A tryptophan on a β-strand, with two leucines and several acidic side chains for neighbours, marked the site on this target, a DUF3630 domain-containing protein from Alteromonadaceae. The binder was an antibody Fv, numbered here sequentially along each chain rather than by an antibody scheme. Its residues carry the label VH or VL, and unlabelled residues belong to the target.

Target sequence: MQQLTAEALKQQASRQDELILLAFPLPDTPARANQFANRLGVVLDAVPQPPEWGADRMQVIYSAGELRFLLCIEWLCDAMWLEPAGGAASNTDTLWQHISSK

Starting design: VH: EVKLLESGGGLVQPGGSLKLSCAASGFTVEYSRMNWVRQAPGKGLEWIGEIHPGSGKINYTPSLKDKFIISRDNAKNTLYLQMIKVRSEDTALYYCVRIGLGKRPYMSWGQGTLVTVSA VL: QAVVTQESALTTSPGETVTLTCRSSTGAVTTGHRVNWVQEKPDHLFTGLIGGTNNRAPGVPARFSGSLIGDKAALTITGAQTEDEAIYFCALWIGRLLVFGGGTKLTVL

Predicted starting complex, target first:
């Protein structure tokens, strides 16, 4: 399994609609989804909370200082993205700058 | 200012084919959940299918699967609907519809393009 | 073959609150159905109002709100205006299929 790197993340990330689309193949098992989420935390220097699972989706909240954001995976629409997760200080610009700095 | 502009509709004979286009601006088609929907005269709305963001995986209404081909050209930021061996019941307004992800899951609609199938 | 059912017609008056409902033949409507509400005005002009049950699209007046009430999705217009006279469709994601209701014709007298 190829490890997620900061360079791969930046190359596969695209901004649209107040979110950041990640153009990676979706993990095909819960274990691989958890591995991706943990590795993303390492790459972004962000602390994950435990994943929240739905029938066809997963969400993970991250904290990096005052920045809070979500990893969202929705298997039904074959999409993975990051989005700001609360507070006026957490917005797509701040999240994008955080990603870009790595 | 999301804009969707359908074109390519018109008069077509039964058994013919037609390719509809949806030119998009204000967003990237490749990163959006894109759909085709039609409305026949005096009828409700019928979902034809979707193309997924990124991967380009396509889902159709099962009964319409063999009648239509959805595709996109990411370089032109354009969605397409190929109609195959059209029949009179395919007479309808055809709409391009974008559905956002995350906290913006609402629909953006084009004005539609009219396809008339007559002998 | 899922069927999505709406009231065929409703009548209200300016300033009144009206609620349109959307029901699925497959069972209770949940947030997983990611309900969309769409307004059709004359000349077949469609505007998305609400997506994902309760997310209002930009530019849609605050009087429009989406919710789940019992087993149904609901669109509530609080303080209806004469320009709200239109046909309203709901759409549900049921599995991998987007299923539209038959539409509700709202008359504002």
């Amino acid at each position: 399994m190829q490890q997620l790197t900061a360079e791969a993340l930046k190359q596969q990330a695209s901004r649209q609609d107040e979110l950041i689309l990640l153009a990676f193949p979706l993990p095909d098992t819960p274990a691989r989804a958890n591995q991706f989420a943990n590795r993303l935390g390492v790459v972004l220097d962000a602390v994950p909370q435990p994943p929240e699972w739905g029938a066809d989706r997963m969400q993970v909240i991250y904290s990096a200082g005052e920045l809070r954001f979500l990893l969202c995976i929705e298997w039904l629409c074959d999409a993975m993205w990051l989005e700001p997760a609360g507070g006026a200080a957490s917005n797509t610009d701040t999240l994008w700058q955080h990603i870009s700095s790595k | 200012e999301v804009k969707l502009l359908e074109s390519g509709g018109g008069l077509v004979q039964p058994g013919g084919s037609l390719k509809l286009s949806c030119a998009a601006s204000g967003f990237t088609v490749e990163y959006s959940r894109m759909n085709w929907v039609r409305q026949a005269p005096g009828k409700g709305l019928e979902w034809i299918g979707e193309i997924h963001p990124g991967s380009g995986k396509i889902n159709y209404t099962p009964s319409l699967k063999d009648k239509f081909i959805i595709s996109r050209d990411n370089a032109k930021n354009t969605l397409y609907l190929q109609m195959i061996k059209v029949r009179s019941e395919d007479t309808a307004l055809y709409y391009c519809v974008r559905i956002g992800l995350g906290k913006r899951p609402y629909m953006s609609w084009g004005q539609g393009t009219l396809v008339t199938v007559s002998a | 073959q899922a069927v999505v059912t709406q009231e065929s017609a409703l009548t209200t008056s300016p300033g009144e609150t009206v609620t349109l409902t959307c029901r699925s033949s497959t069972g209770a409507v949940t947030t997983g159905h990611r309900v969309n509400w769409v307004q059709e005005k004359p000349d077949h002009l469609f505007t998305g109002l609400i997506g994902g049950t309760n997310n209002r699209a930009p530019g849609v007046p605050a009087r429009f709100s989406g919710s789940l009430i019992g087993d149904k999705a609901a669109l509530t217009i609080t303080g209806a205006q004469t320009e709200d006279e239109a046909i309203y469709f709901c759409a549900l994601w049921i599995g991998r299929l987007l299923v539209f209701g038959g539409g509700t014709k709202l008359t504002v007298l």

All structures and binding effects described here were predicted by computation, and none was measured in an experiment.

In the starting model, CDR-H1 lay against Ser14, Gln16 and Leu21, and CDR-H2 met Cys77 and Asp78. CDR-H3 reached Asp17 and the strand bearing Ala79 and the tryptophan, Trp81, while CDR-L1 formed a salt bridge with Glu74. Each mutant was made from and compared with the reference, meaning the best design up to that point.

## Mutant 1: VH position 27

With VH Phe27→Gly, computed binding went down. This CDR-H1 phenylalanine had only grazed Gln16, and glycine made no lasting contact. The larger losses were nearby: VH Thr28 gave up its backbone hydrogen bond to Gln16, and VH Tyr31 no longer bonded to or rested against Ser14. The ring probably braced the loop in a way that flexible glycine could not.

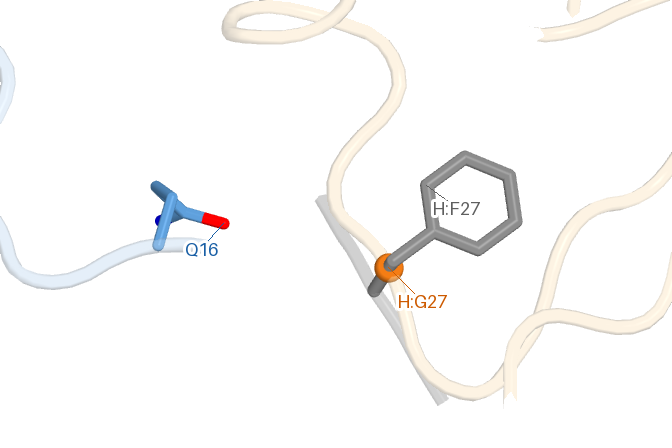
VH Phe27→Gly beside Gln16, with the old side chain in gray, the new one in orange and target residues in blue. Only one of the repeated predictions is pictured each time, with dashes for its possible hydrogen bonds; only those that persist from model to model count as bonds in the text.

## Mutant 2: VH position 104

Predicted affinity fell with VH Arg104→Leu. The CDR-H3 arginine had lain against Asp17 and hydrogen-bonded to its backbone, a bond that a leucine side chain cannot make. That loss was a plausible cause, although the mutant could not be placed reliably on the target. The starting design remained the reference.

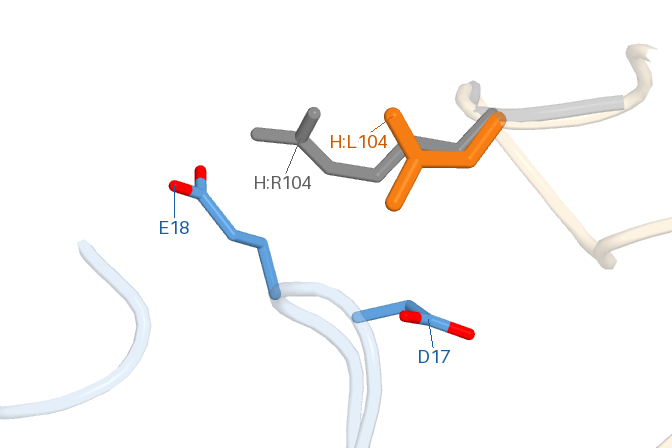
VH Arg104→Leu with Asp17 and Glu18.

## Mutant 3: VH position 54

The modelled interaction got stronger with VH Gly54→Val. Glycine at this CDR-H2 position had made no persistent contact, whereas valine settled against Ala23, a natural pairing of small nonpolar groups. Nearby, VH His52 gained a hydrogen bond to Asp78 and VH Ser55 packed against the same aspartate, suggesting that the whole loop sat more snugly. This mutant became the reference.

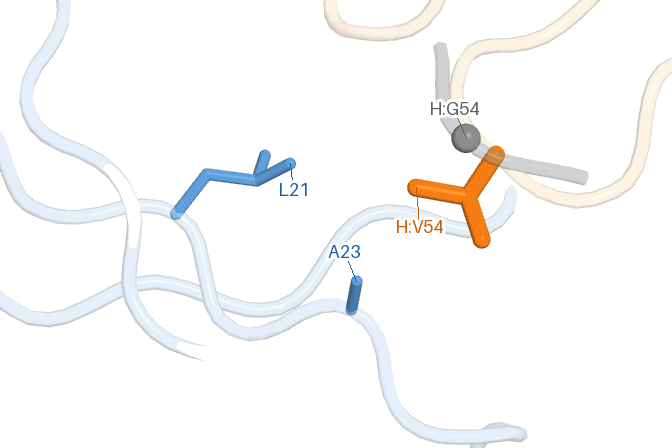
VH Gly54→Val next to Leu21 and Ala23.

## Mutant 4: VH position 103

VH Lys103→Pro was far inferior by the score. In the reference, this CDR-H3 lysine had both leaned on Glu83 and formed a salt bridge with it. Proline kept the packing but had no charge to offer, and VH Leu101 also lost its contact with Trp81. The cost may have combined a missing ion pair with a shift of the loop away from the tryptophan.

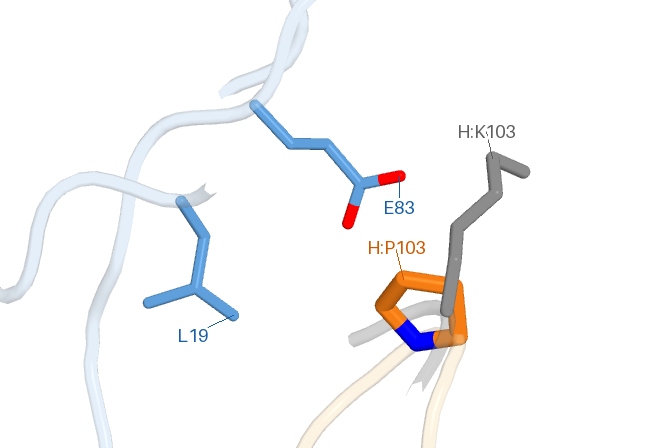
VH Lys103→Pro with Leu19 and Glu83.

## Mutant 5: VH positions 30, 104 and 105

VH Glu30→Arg, VH Arg104→Tyr and VH Pro105→Arg were made together, and predicted affinity rose. VH Arg105 formed a salt bridge with Glu74, where proline had made no stable contact. VH Arg104 had been resting on Asp17 and Glu18; the tyrosine hydrogen-bonded to the Asp17 backbone and lay against Asp17 and Leu19, a nonpolar partner suited to its ring. VH Arg30 just brushed Ala23, where the glutamate had engaged nothing.

Meanwhile, VH Lys103 lost its salt bridge with Glu83. This comparison alone could not divide the credit among the substitutions, and all three were carried into the new reference.

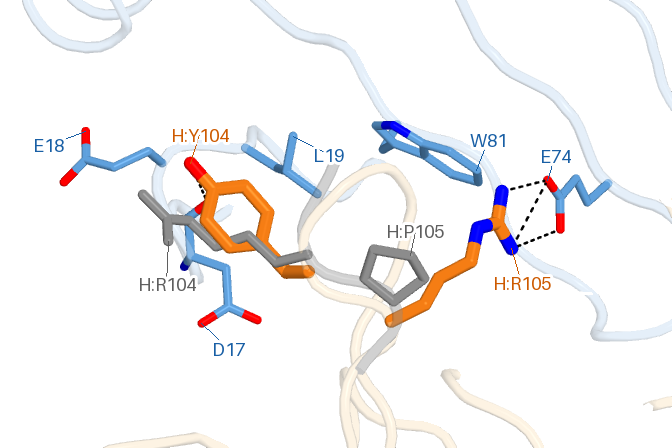
VH Arg104→Tyr and VH Pro105→Arg among Asp17, Glu18, Leu19, Glu74 and Trp81.

## Mutant 6: VH positions 27, 28 and 32

Combining VH Phe27→Val, VH Thr28→Ser and VH Ser32→Arg sent computed binding sharply down. All three original residues had met Gln16: the phenylalanine lightly, the threonine through a backbone hydrogen bond and the serine through another hydrogen bond. No trustworthy arrangement of the mutant complex emerged. A long arginine may have crowded the space that serine fitted, or valine may have supported the loop poorly, but the effects could not be separated.

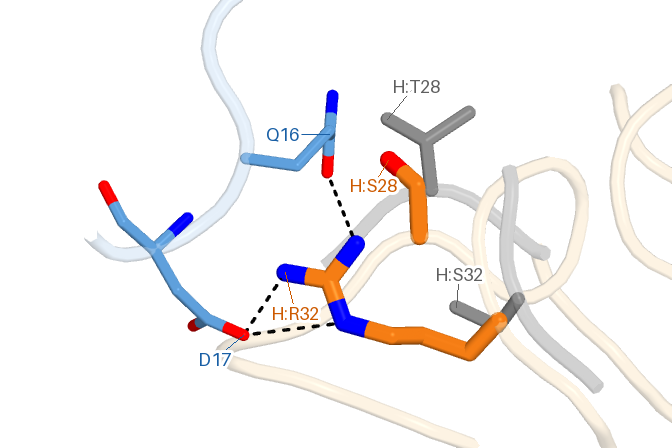
VH Ser32→Arg and VH Thr28→Ser near Gln16 and Asp17.

## Mutant 7: VH positions 53 and 98, VL position 96

With VH Pro53→Arg, VH Arg98→Phe and VL Arg96→Asp, the modelled interaction got much weaker. VH Arg98 had formed a salt bridge with Asp17, which phenylalanine could not replace. The other contacts had been faint, from VH Pro53 to Cys77, Asp78 and Ala79, and from VL Arg96 to Leu76. The mutant's position on the target was uncertain, so the lost ion pair was only one candidate, alongside added bulk in CDR-H2 and a reversed charge in CDR-L3.

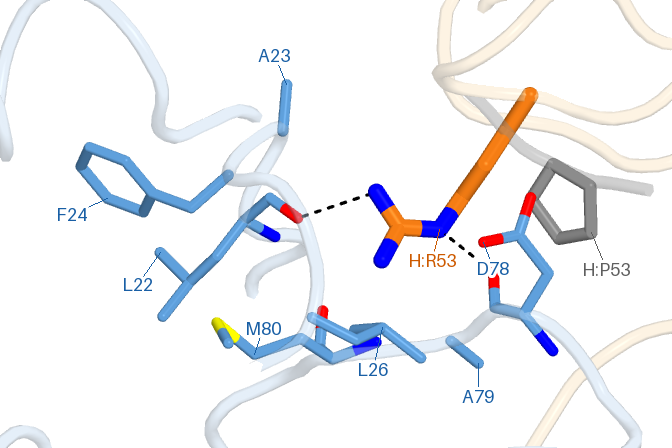
VH Pro53→Arg with surrounding target residues, including Ala23, Phe24, Asp78 and Ala79.

## Mutant 8: VL position 34

Predicted affinity fell steeply with VL Arg34→Leu. The CDR-L1 arginine had paired with Glu74 while sitting close to the like charge of Arg57. Leucine removed both interactions and only skimmed Glu74 and Cys77. VH Arg33 gained a hydrogen bond to the Leu76 backbone, but VH Tyr31 lost its bond to Ser14 and VH Ser55 its packing against Asp78. The salt bridge appeared to be worth more than any relief from repulsion.

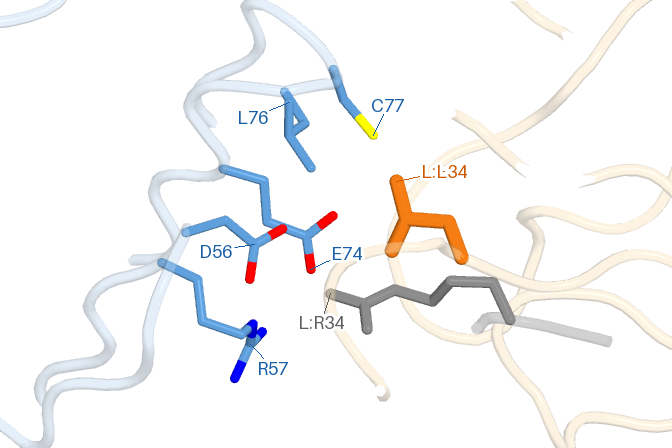
VL Arg34→Leu with Asp56, Arg57, Glu74, Leu76 and Cys77.

## Mutant 9: VH position 105

VH Arg105→Pro, a return to the starting residue, proved far inferior by the score. It removed the CDR-H3 salt bridge to Glu74, and the complex was no longer predicted with confidence. Because it undid just one substitution from mutant 5, it showed that VH Arg105 mattered in this background. Together with mutant 8, it suggested that Glu74 was best served by an arginine from each chain.

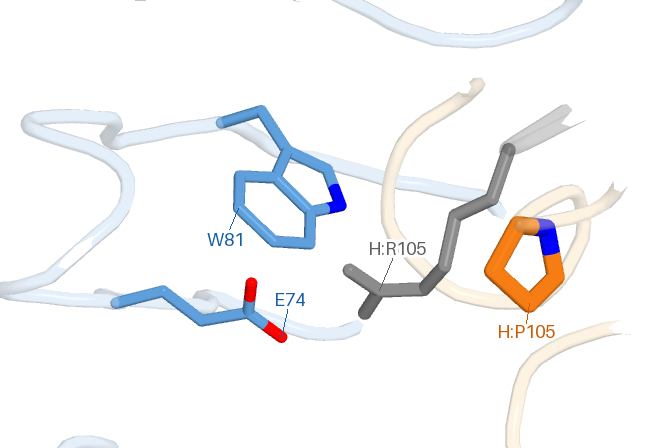
VH Arg105→Pro beside Glu74 and Trp81.

## Mutant 10: VH position 104

Computed binding went down with VH Tyr104→Leu. Leucine still lay against Asp17 but lacked the tyrosine's hydrogen bond to that residue's backbone and its contact with Leu19. VH Tyr31 also lost its backbone hydrogen bond to Gln16. Leucine had now trailed both arginine and tyrosine here, which pointed to a need for longer reach, perhaps with a polar tip.

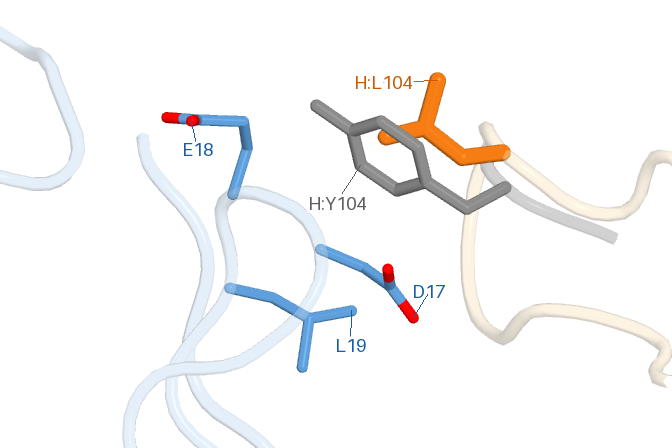
VH Tyr104→Leu with Asp17, Glu18 and Leu19.

## Mutant 11: VH position 101

After VH Leu101→Ser, the modelled interaction got far weaker. The CDR-H3 leucine had covered Ala79 and Trp81, a hydrophobic patch well matched to its branched hydrocarbon side chain. Small, polar serine would be expected to leave that patch poorly covered, though the mutant's geometry was too uncertain to confirm this.

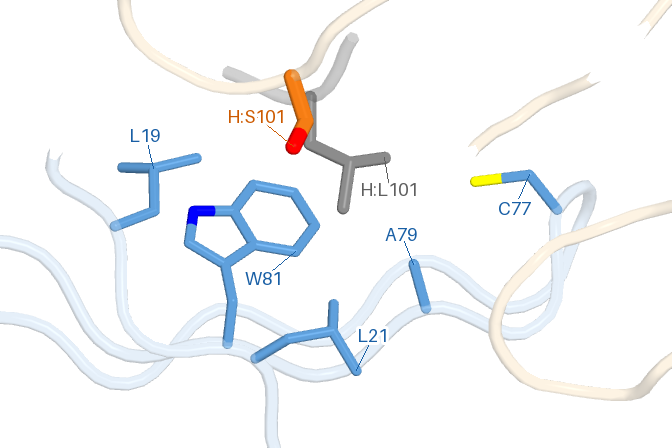
VH Leu101→Ser, overlaid on the reference pose, with Leu19, Leu21, Cys77, Ala79 and Trp81.

## Mutant 12: VH positions 28, 98 and 104

The set VH Thr28→Pro, VH Arg98→Tyr and VH Tyr104→Phe brought a large fall in predicted affinity. Each altered a residue with a polar contact. Proline could have disturbed the backbone hydrogen bond to Gln16, tyrosine had no positive charge for Asp17, and phenylalanine lacked the hydroxyl that probably bonded to the Asp17 backbone. With three changes and no dependable structure, none could be singled out, although this was the second large drop involving VH Arg98.

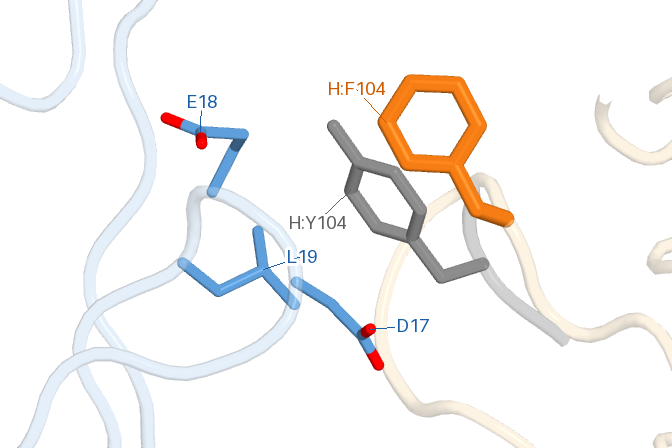
VH Tyr104→Phe, overlaid on the reference pose, with Asp17, Glu18 and Leu19.

## Mutant 13: VH position 52

Computed binding went up with VH His52→Lys. The CDR-H2 histidine had hydrogen-bonded to the Leu76 backbone and to Asp78, and had packed against Cys77 and Asp78. Lysine kept only the Leu76 bond and the Asp78 packing, so the contacts did not explain the gain. A full positive charge near acidic Asp78 may have helped, although no salt bridge was seen. This mutant became the reference.

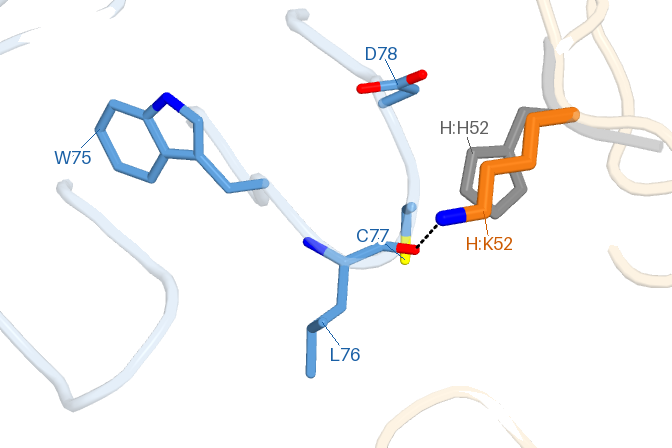
VH His52→Lys alongside Trp75, Leu76, Cys77 and Asp78.

## Mutant 14: VH position 103, VL positions 32 and 35

VH Lys103→Pro, VL Gly32→Asp and VL Val35→Ile together left predicted affinity about level. None of the replaced residues had held a steady contact in the reference. The proline now rested on Glu83, while the isoleucine stayed clear of the target. VL Asp32 formed a salt bridge with Arg57 but also approached Asp56, so attraction and repulsion may have cancelled. None of the three was carried forward.

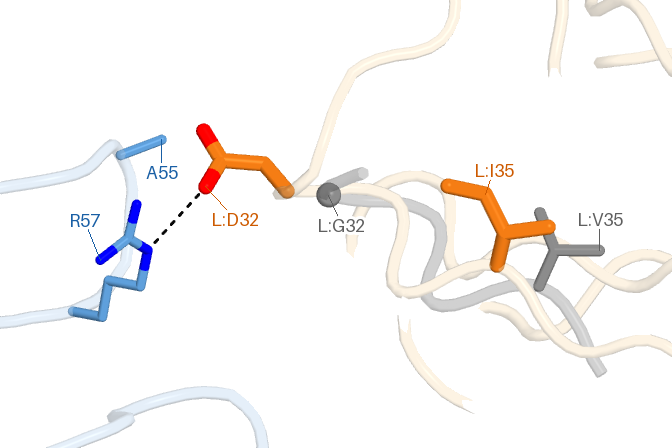
VL Gly32→Asp and VL Val35→Ile with Ala55 and Arg57.

## Mutant 15: VH position 102

The modelled interaction got much weaker with VH Gly102→Leu. This CDR-H3 glycine had made only glancing contact with Trp81, and the mutant yielded no reliable binding geometry. So slight a contact could hardly account for the drop. There may have been no room for a side chain beside the tryptophan, or the loop may have needed a backbone shape that favors glycine.

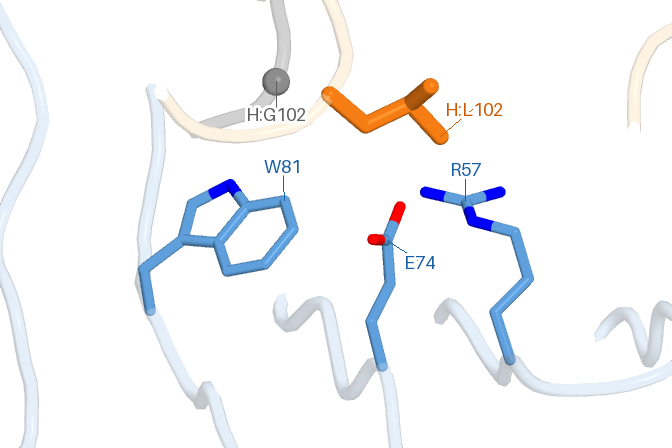
VH Gly102→Leu among Arg57, Glu74 and Trp81.

## Mutant 16: VH position 53

By the score, VH Pro53→Asp was far inferior. Proline had lightly touched Cys77, Asp78 and Ala79, and aspartate touched Leu21, Asp78 and Ala79 just as lightly. VH Leu101 even gained packing against Leu21, so the contacts gave no clear reason. A carboxylate between nonpolar residues and Asp78 may have been costly, and CDR-H2 may have missed the rigidity of proline, which mutant 7 had also removed.

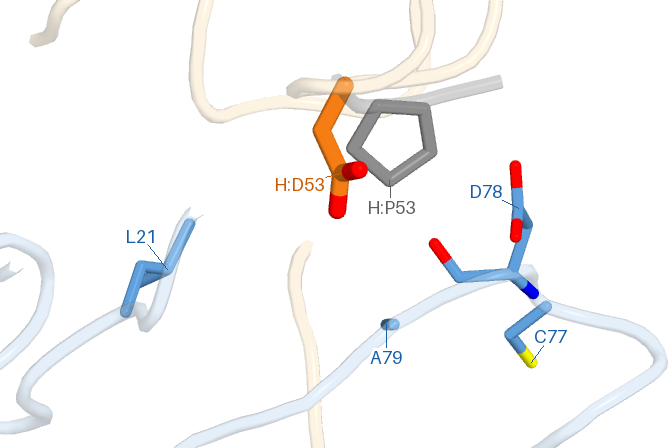
VH Pro53→Asp with Leu21, Cys77, Asp78 and Ala79.

## Mutant 17: VH position 103

Made alone on the current reference, VH Lys103→Pro left computed binding essentially unchanged. The lysine had no lasting contact, and proline merely brushed Leu19 and Glu83. In mutant 4, the same substitution had cost a salt bridge and the contact between VH Leu101 and Trp81. Here the bridge was already gone and the leucine contact survived, which probably explained the difference. The lysine was retained.

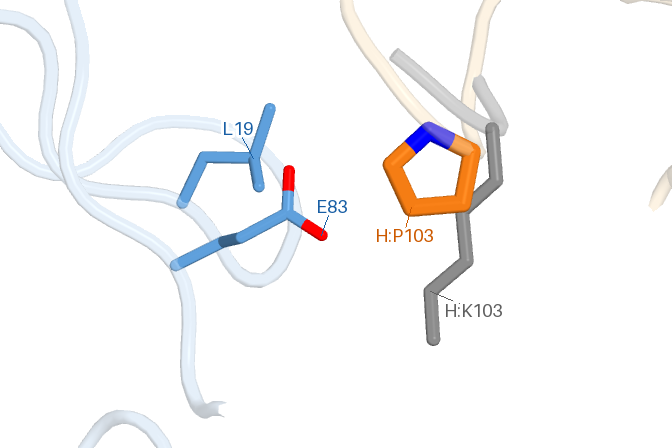
VH Lys103→Pro near Leu19 and Glu83.

## The best design and what the target favored

Mutant 13 was the best design overall, far superior to the start by the score and with a confidently predicted interface. It carried VH Glu30→Arg, VH His52→Lys, VH Gly54→Val, VH Arg104→Tyr and VH Pro105→Arg, with VL unchanged.

Final design: VH: EVKLLESGGGLVQPGGSLKLSCAASGFTVRYSRMNWVRQAPGKGLEWIGEIKPVSGKINYTPSLKDKFIISRDNAKNTLYLQMIKVRSEDTALYYCVRIGLGKYRYMSWGQGTLVTVSA VL: QAVVTQESALTTSPGETVTLTCRSSTGAVTTGHRVNWVQEKPDHLFTGLIGGTNNRAPGVPARFSGSLIGDKAALTITGAQTEDEAIYFCALWIGRLLVFGGGTKLTVL

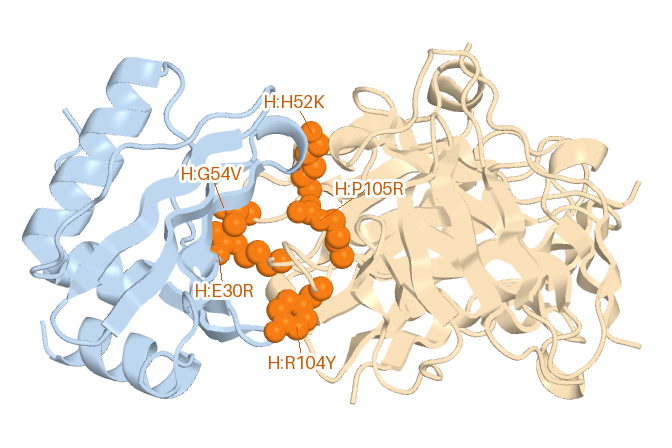
The whole final complex, with the target in pale blue, the binder in pale orange and side chains that differ from the start as orange spheres.

The predictions favored positive charges facing the target's acids. The clearest cases were VH Arg105 and VL Arg34 at Glu74, joined by VH Lys52 near Asp78. VH Arg98 paired with Asp17 but was never changed alone, and the value of VH Arg30 was likewise unresolved.

They also favored nonpolar cover for the hydrophobic surface: VH Leu101 on Ala79 and Trp81, VH Val54 on Ala23, and a long side chain such as VH Tyr104, which in the final model spanned Asp17, Glu18 and Leu19. In CDR-H1, VH Thr28, VH Tyr31 and VH Ser32 supplied the hydrogen bonds to Ser14 and Gln16, apparently supported by VH Phe27.

The models argued against removing either partner of Glu74, shrinking VH Phe27, or placing serine at VH 101, leucine at VH 102 or VH 104, or aspartate at VH 53. Proline at VH 103 was tolerated only once the lysine there had lost its salt bridge, and even then it brought no predicted gain.